Designing a minibinder against Soj

A methionine at the start of a helix, just past a proline-serine-leucine-asparagine loop, marks this site on the sporulation initiation inhibitor protein Soj. Neighboring helices add a mix of hydrophobic and polar side chains.

Target sequence: MGKIIAIANQKGGVGKTTTSINLSACLAELGKKVLVIDLDPQGNTTSGLGIDKDELDNTVYELMLDECSIKESIVSVEGLEHLKVIPSNVNLAGAEIELLGINDKEYILKNAVDYIADDFDYIMIDCPPSLNMLTVNAMTTADSVLVPIQCEYYALEGISQLMHTIELVQERLNDKLKINGVVFTMYDGRTNLSNDVVDTVKANLDTTIYQTIIPRNVRLAEAPSHGLPINLYDSRSAGAESYRNLAKEIIDRKDI

Starting binder, 64 residues: MREALVKVAQYLDKGDFEEFKKAYEELVQIIVESEGIKNEDDREEYNRINTKLLDKQLYNREFL

Predicted complex (target, then binder):
């Protein structure tokens, strides 16, 4: 049974999509069979992996509306044999309202994923940047939630609401759900701000904090516009090395 | 975009499910035609609306 990890933080620009792309790519590079599910209507994980959103017949939207099978929605990523994607596009915004009338709407993604979960070592779900029914579907499917936190002044804004939503899903919908941990992103060691944010998060959250910290890195910011994960775009960059180290830490986790 | 967001927020606050659903469907059409929500203030309001909707569904069992 593989591990299912939802990547969530409703605060924008915290490195959620960058982590979804690059952690998944680095897990695949290390020989793991990885499925990425892009559950964000913006489709930035999809396009960042080089998939043309406009040429797709079957996306996570069609999957969740029972308009295709999960196998029909899976596409390959060029250059990474072990990485597959269920892509997204802007049509997914409509799923939020279309799910309101469906029995067991909280479990639609889970029921689809259960069919193929054993085919993968890791299933990574890139959550939307909001707390909505799509986020709930990610959390009912997942074993754990990984929380990227950007090293900036407002880093903890909204974290209590995210934690409360996780707790509610735990209590009512998915009692196995745990917090995977926190990964710090866009770290700049030249400033006191990054270190102050790290210290503040450590003081306020009682959860695993990954030792790997993702630096602010120009190559990480450039890579999505080329449709390449960082390990293919610039394998020697600080960004690539950091996501490889994070992938190794994820693999070494035996408690989750 | 902003006018549609205001309309959705108003019907959500009123608790009128049928008018809320209709307003939300109009918002989705605008989001699709615009290929997303590009203005940061509009995206923040969209996220606030969705969080409030989720709270009504899960905590208060409204709009079921």
């Amino acid at each position: 049974m593989g591990k299912i990890i939802a990547i969530a933080n409703q605060k924008g620009g915290v490195g959620k999509t960058t982590t979804s792309i690059n952690l998944s790519a680095c897990l695949a590079e290390l020989g793991k069979k990885v499925l990425v599910i892009d559950l964000d209507p913006q489709g930035n994980t999809t396009s960042g992996l080089g998939i043309d959103k406009d040429e797709l017949d079957n996306t996570v939207y069609e999957l969740m509306l029972d308009e295709c099978s999960i196998k029909e929605s899976i596409v390959s990523v060029e250059g990474l044999e072990h990485l597959k994607v269920i892509p997204s596009n802007v049509n997914l915004a409509g799923a939020e309202i279309e799910l309101l009338g469906i029995n067991d709407k909280e479990y639609i993604l889970k029921n689809a994923v259960d069919y193929i979960a054993d085919d993968f070592d890791y299933i990574m779900i890139d959550c939307p940047p909001s707390l909505n029914m799509l986020t709930v579907n990610a959390m009912t499917t997942a074993d754990s939630v990984l929380v990227p936190i950007q090293c900036e002044y407002y880093a903890l804004e909204g974290i209590s609401q995210l934690m409360h939503t996780i707790e509610l899903v735990q209590e009512r919908l998915n009692d196995k759900l745990k917090i995977n941990g926190v990964v710090f992103t866009m770290y700049d060691g030249r400033t006191n701000l990054s270190n102050d944010v790290v210290d503040t998060v450590k003081a306020n959250l009682d959860t695993t904090i990954y030792q790997t910290i993702i630096p602010r890195n120009v190559r990480l910011a450039e890579a999505p516009s080329h449709g390449l994960p960082i390990n293919l775009y610039d394998s020697r960059s600080a960004g690539a090395e950091s996501y490889r180290n994070l992938a190794k830490e994820i693999i070494d986790r035996k408690d989750i | 975009m902003r006018e549609a967001l205001v309309k959705v927020a108003q019907y959500l606050d009123k608790g009128d499910f049928e008018e809320f659903k209709k307003a939300y469907e109009e918002l989705v059409q605008i989001i699709v035609e615009s290929e997303g929500i590009k203005n940061e203030d509009d995206r923040e309001e969209y996220n606030r609306i969705n969080t409030k909707l989720l709270d009504k569904q899960l905590y208060n069992r409204e709009f079921l």

The binder's second helix lies along the target's Val90 to Leu100. Its third runs past the target's Pro129 to Val136 and on toward His164, Leu168 and Arg172. Every structure here, and every gain, loss or tie, is computed rather than measured. Each step is compared with the reference, the best design so far.

The first step changes tyrosine 59 to arginine, and predicted affinity holds level. The tyrosine, on the third helix, hydrogen-bonds to the target's His164 and packs against Leu168, while arginine only grazes Leu168 and Arg172. That hydrogen bond therefore seems dispensable. The starting design remains the reference.

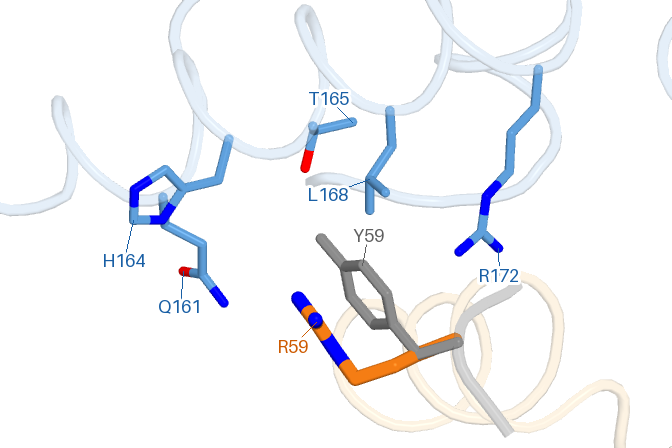
Tyrosine 59 to arginine near the target's His164, Leu168 and Arg172, with the old side chain gray, the new one orange and target residues blue. Throughout, dashed lines are the polar contacts of just the one model drawn; a bond that most other predictions lack is treated as absent in the text.

Changing valine 28 to leucine, on the second helix, ranks worse. Valine rests on the target's small Ala93 and Gly94, whereas leucine meets Glu96 and Ile97 in a shifted pose. Among other changes, the binder's Phe17 leaves the target's Leu100, and the binder's Glu44 nears the target's like-charged Glu157. The longer side chain probably does not fit the original spot.

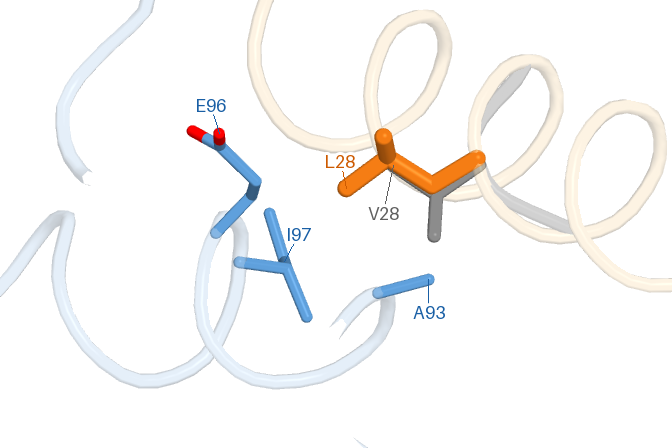
Valine 28 to leucine by the target's Ala93, Glu96 and Ile97, with the old binder laid onto the new pose.

With valine 32 to isoleucine, further along that helix, the ranking is about the same. Both branched side chains pack against the target's Val90, so the extra carbon appears to be tolerated without adding much. It is not kept.

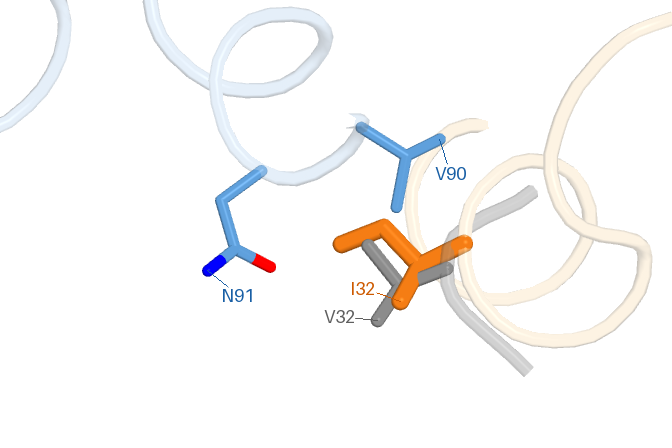
Valine 32 to isoleucine beside the target's Val90 and Asn91.

Arginine 43 to glutamine brings a predicted gain. The substitution removes a positive charge from the third helix, but neither residue touches the target steadily, so the contacts do not explain the result. This design becomes the reference.

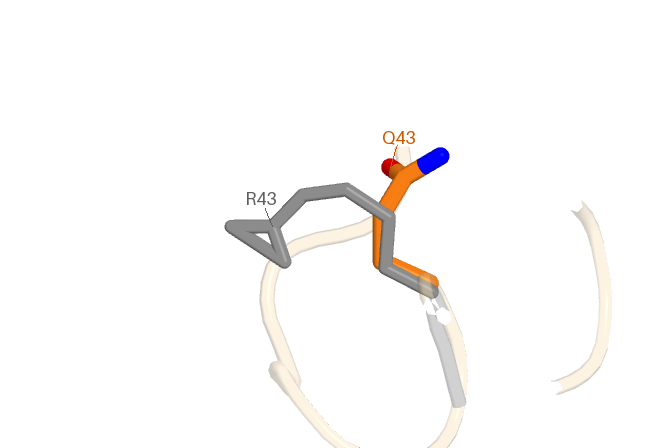
Arginine 43 to glutamine, with no target residue close enough to draw.

Next come valine 28 to proline and leucine 64 to phenylalanine, and predicted affinity falls steeply. Valine had covered the target's Ala93 and Gly94, and the terminal leucine had brushed Lys105; the variant cannot be placed reliably. Proline lacks the backbone hydrogen that a helix needs, making it a plausible cause, though the substitutions are not separated.

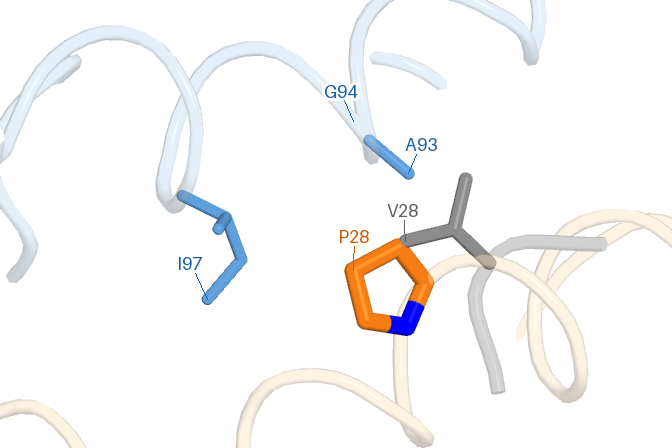
Valine 28 to proline near the target's Ala93, Gly94 and Ile97.

Leucine 54 to tyrosine produces a large predicted loss. This third-helix leucine nestles among the target's Leu131, Asn132, Met133 and Val136, and with tyrosine there is no trustworthy model of the complex. A rigid ring tipped with a hydroxyl is probably too large and too polar for this mostly hydrophobic hollow.

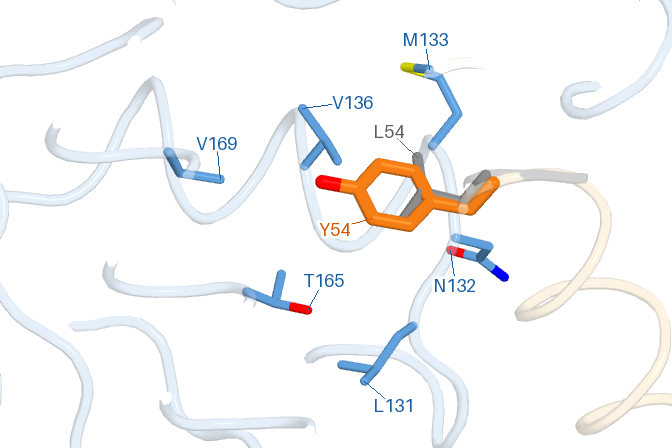
Leucine 54 to tyrosine among the target's Leu131, Asn132, Met133 and Val136.

Pairing glutamate 35 to leucine with leucine 58 to tyrosine ranks far lower. The glutamate, in a loop, had only skimmed the target's Val90. The leucine had packed against the target's Leu168, with its backbone hydrogen-bonded to Arg172. The variant's placement is uncertain; crowding by the tyrosine is possible, but either substitution could be responsible.

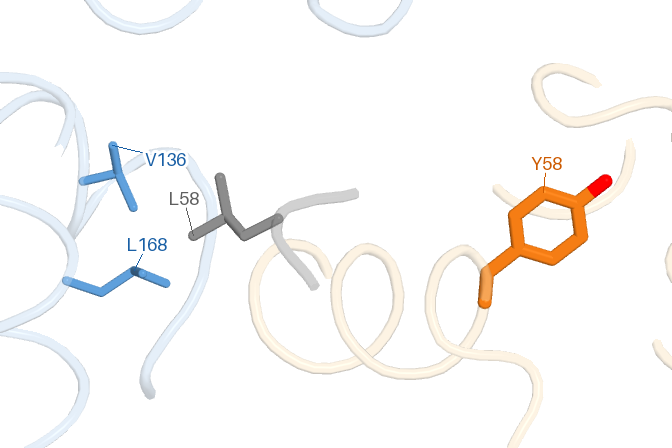
Leucine 58 to tyrosine near the target's Val136 and Leu168, with the variant laid onto the earlier design's pose.

The combination of tyrosine 24 to methionine and valine 32 to isoleucine outperforms the reference in silico. On the second helix, methionine keeps the tyrosine's contacts with the target's Glu96 and Ile97, and isoleucine reaches Asn91 as well as Val90. The binder's Asn47 gains a hydrogen bond to the target's Ser130, while its Thr51 loses one to the Leu131 backbone and its Lys21 and Val28 lose some packing. Isoleucine alone was neutral earlier, so the flexible methionine, or the pairing, may let the helix settle better. Both enter the reference.

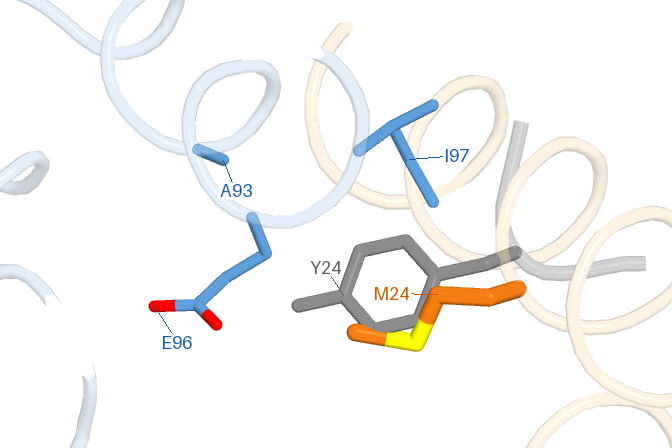
Tyrosine 24 to methionine against the target's Ala93, Glu96 and Ile97.

Taking methionine 24 to tyrosine again, along with threonine 51 to glutamine, ranks worse. Tyrosine meets the same target residues as methionine, and the binder's Lys21, Val28 and Leu53 pick up packing. On the third helix, glutamine touches the target's Leu131 in addition to Gln161, which threonine already reached. More contact does not mean a better fit here, and this step cannot divide the blame.

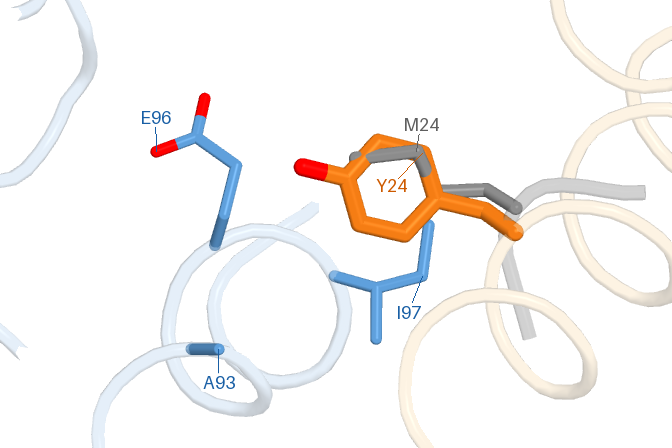
Methionine 24 to tyrosine against the target's Ala93, Glu96 and Ile97.

Predicted affinity falls sharply with phenylalanine 17 to methionine plus glutamate 35 to proline. At the start of the second helix, methionine gives up the phenylalanine's faint contact with the target's Leu100. Proline packs against the target's Val90, where glutamate had brushed Val90 and Gln42, and the binder's Met24 loses the target's Glu96. A stiffened loop may be reseating the helix.

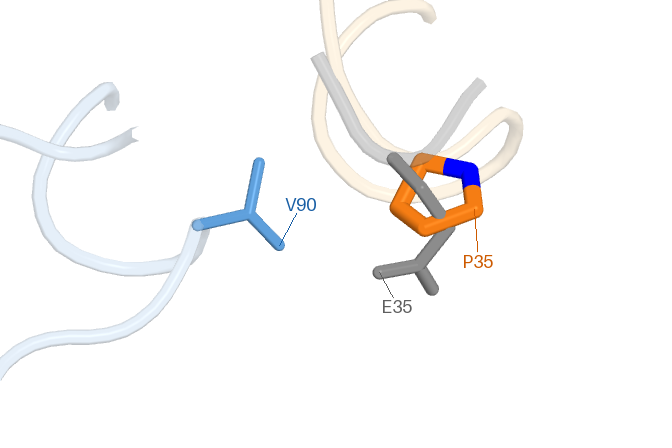
Glutamate 35 to proline beside the target's Val90.

Phenylalanine 17 to methionine, now with asparagine 50 to glutamine, leaves the ranking essentially unchanged. Methionine again has no steady contact. On the third helix, glutamine keeps the packing against the target's Asn132 and hydrogen-bonds to Ser130, but the binder's Asn47 loses its own bond to that serine, an apparently even trade. The tie points toward proline as the trouble in the previous step. Neither substitution is kept.

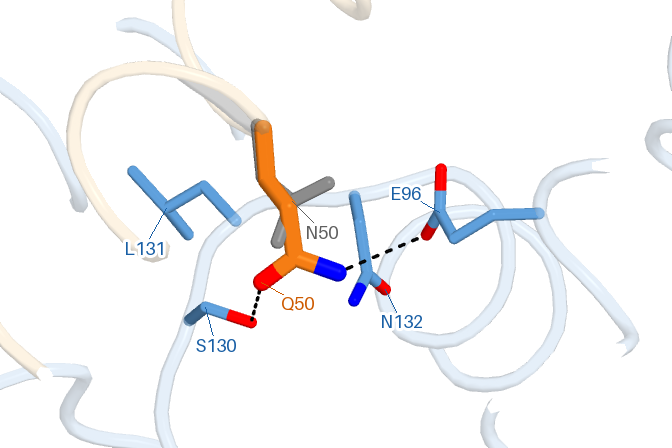
Asparagine 50 to glutamine near the target's Ser130, Leu131 and Asn132.

A design with glutamate 25 to tryptophan and phenylalanine 63 to tryptophan underperforms in silico. On the second helix, Trp25 extends the glutamate's contact with the target's Ile97 to Glu98. In the tail, Trp63 grazes the target's Leu100 and Gly101, little more than phenylalanine did. The binder's Met24 again loses the target's Glu96, so the added bulk may disturb the neighboring fit.

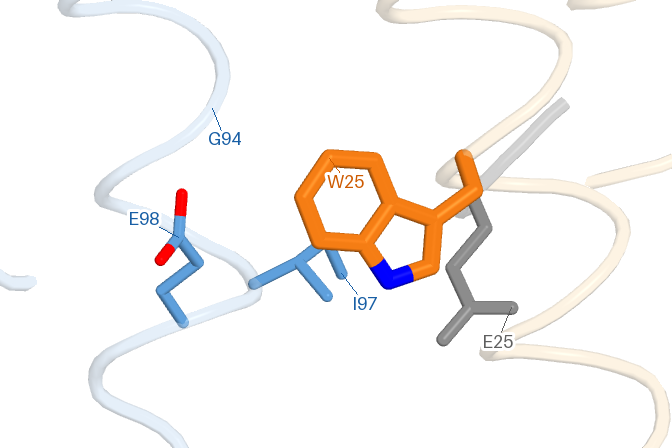
Glutamate 25 to tryptophan by the target's Gly94, Ile97 and Glu98.

Glycine 36 to proline together with phenylalanine 63 to tyrosine ranks much worse. The original loop residues only lightly touched the target, glycine at Gln42 and Val90 and phenylalanine at Leu100, yet the variant has no dependable pose. Glycine allows backbone angles that proline cannot adopt, so a distorted turn is a reasonable, unproven explanation.

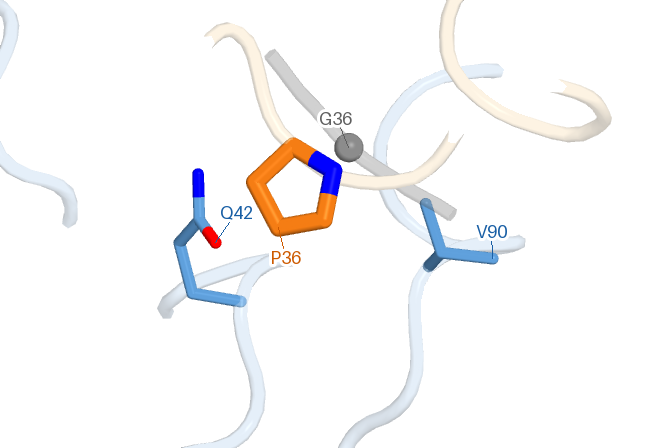
Glycine 36 to proline near the target's Gln42 and Val90.

Threonine 51 to glutamine, made alone, gives a large predicted loss. As before, glutamine adds the target's Leu131 to the Gln161 contact, and the binder's Asn50 now packs against the target's Ser130. The contacts show no clear defect, but a long polar side chain may fit this space less well than compact threonine. This substitution could account for the earlier, milder loss alongside Tyr24.

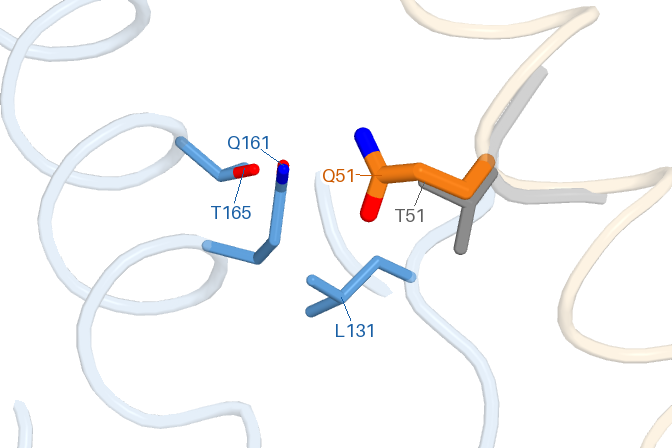
Threonine 51 to glutamine among the target's Leu131, Gln161 and Thr165.

With asparagine 50 to serine and tyrosine 59 to valine, predicted affinity rises. Serine trades packing against the target's Asn132 for light contact with Ser130, Leu131 and Asn132. Valine packs against the target's Leu168, whereas the tyrosine in this reference only skimmed Arg172. Smaller side chains may let the third helix sit more comfortably, though neither is tested alone. Both are carried into the new reference.

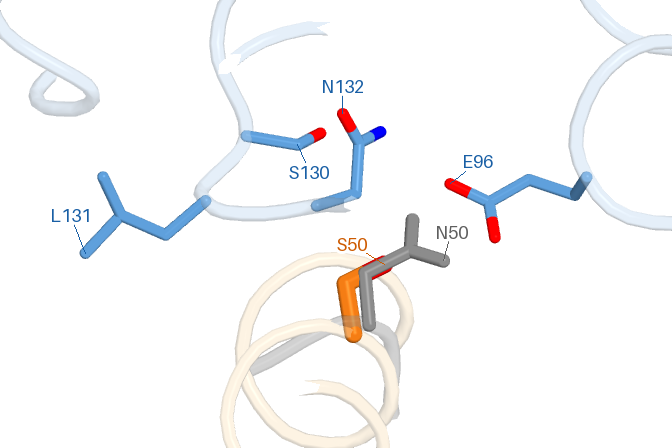
Asparagine 50 to serine near the target's Ser130, Leu131 and Asn132.

On this background, threonine 51 to glutamine ranks far lower. Glutamine once more touches the target's Leu131 and Gln161, and the binder's Leu64 loses its backbone hydrogen bond with the target's Gly101. Shrinking the neighbor at position 50 does not appear to make room for it.

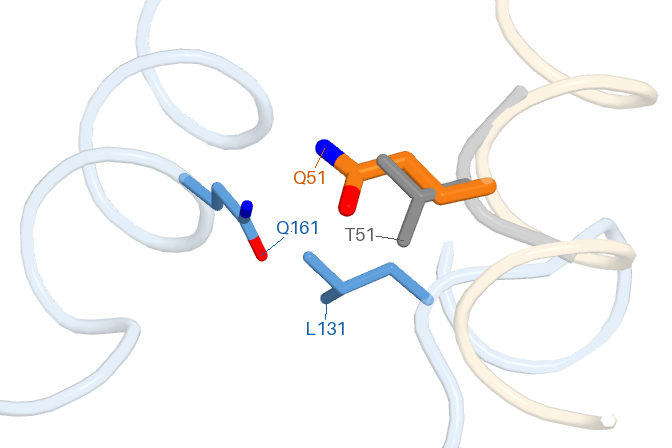
Threonine 51 to glutamine beside the target's Leu131 and Gln161.

The best design carries Met24, Ile32, Gln43, Ser50 and Val59. It ranks far better than the start, and its interface is predicted with confidence.

Final sequence: MREALVKVAQYLDKGDFEEFKKAMEELVQIIIESEGIKNEDDQEEYNRISTKLLDKQLVNREFL

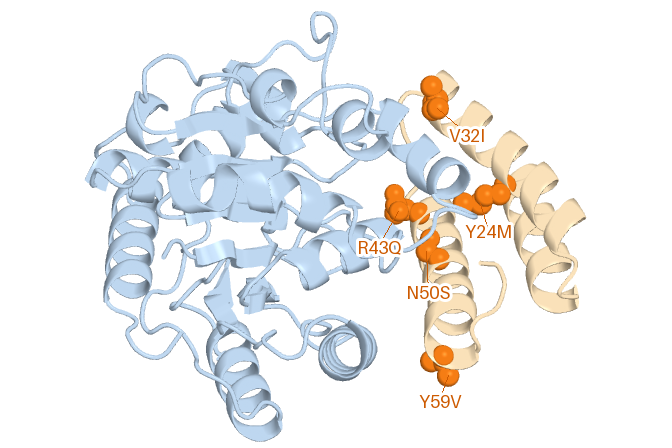
The final complex, with the target pale blue, the binder pale orange and the side chains that differ from the start as orange spheres.

The predictions favor a binder that meets Soj with modestly sized hydrophobic side chains on two helices. On the third helix, they favor leucine at 54 against the target's Leu131, Asn132, Met133 and Val136, and compact threonine at 51 against Gln161. The binder's Asn47 supplies hydrogen bonds to the target's Ser130 and Pro129 backbone, while the backbones of its Leu58 and Leu64 hold the target's Arg172, Gly101 and Lys105. Serine at 50 and valine at 59, the latter on the target's Leu168, are favored as a pair, and glutamine is preferred to arginine at 43 for reasons that remain unclear.

On the second helix, the predictions favor valine at 28 over the target's Ala93, and methionine at 24 against Glu96 and Ile97 together with isoleucine at 32 against Val90 and Asn91. They argue against leucine at 28, glutamine at 51 and tyrosine at 54. Proline at 28, 35 or 36, tyrosine at 58 and tryptophan at 25 or 63 also look best avoided, though each appears only alongside another substitution.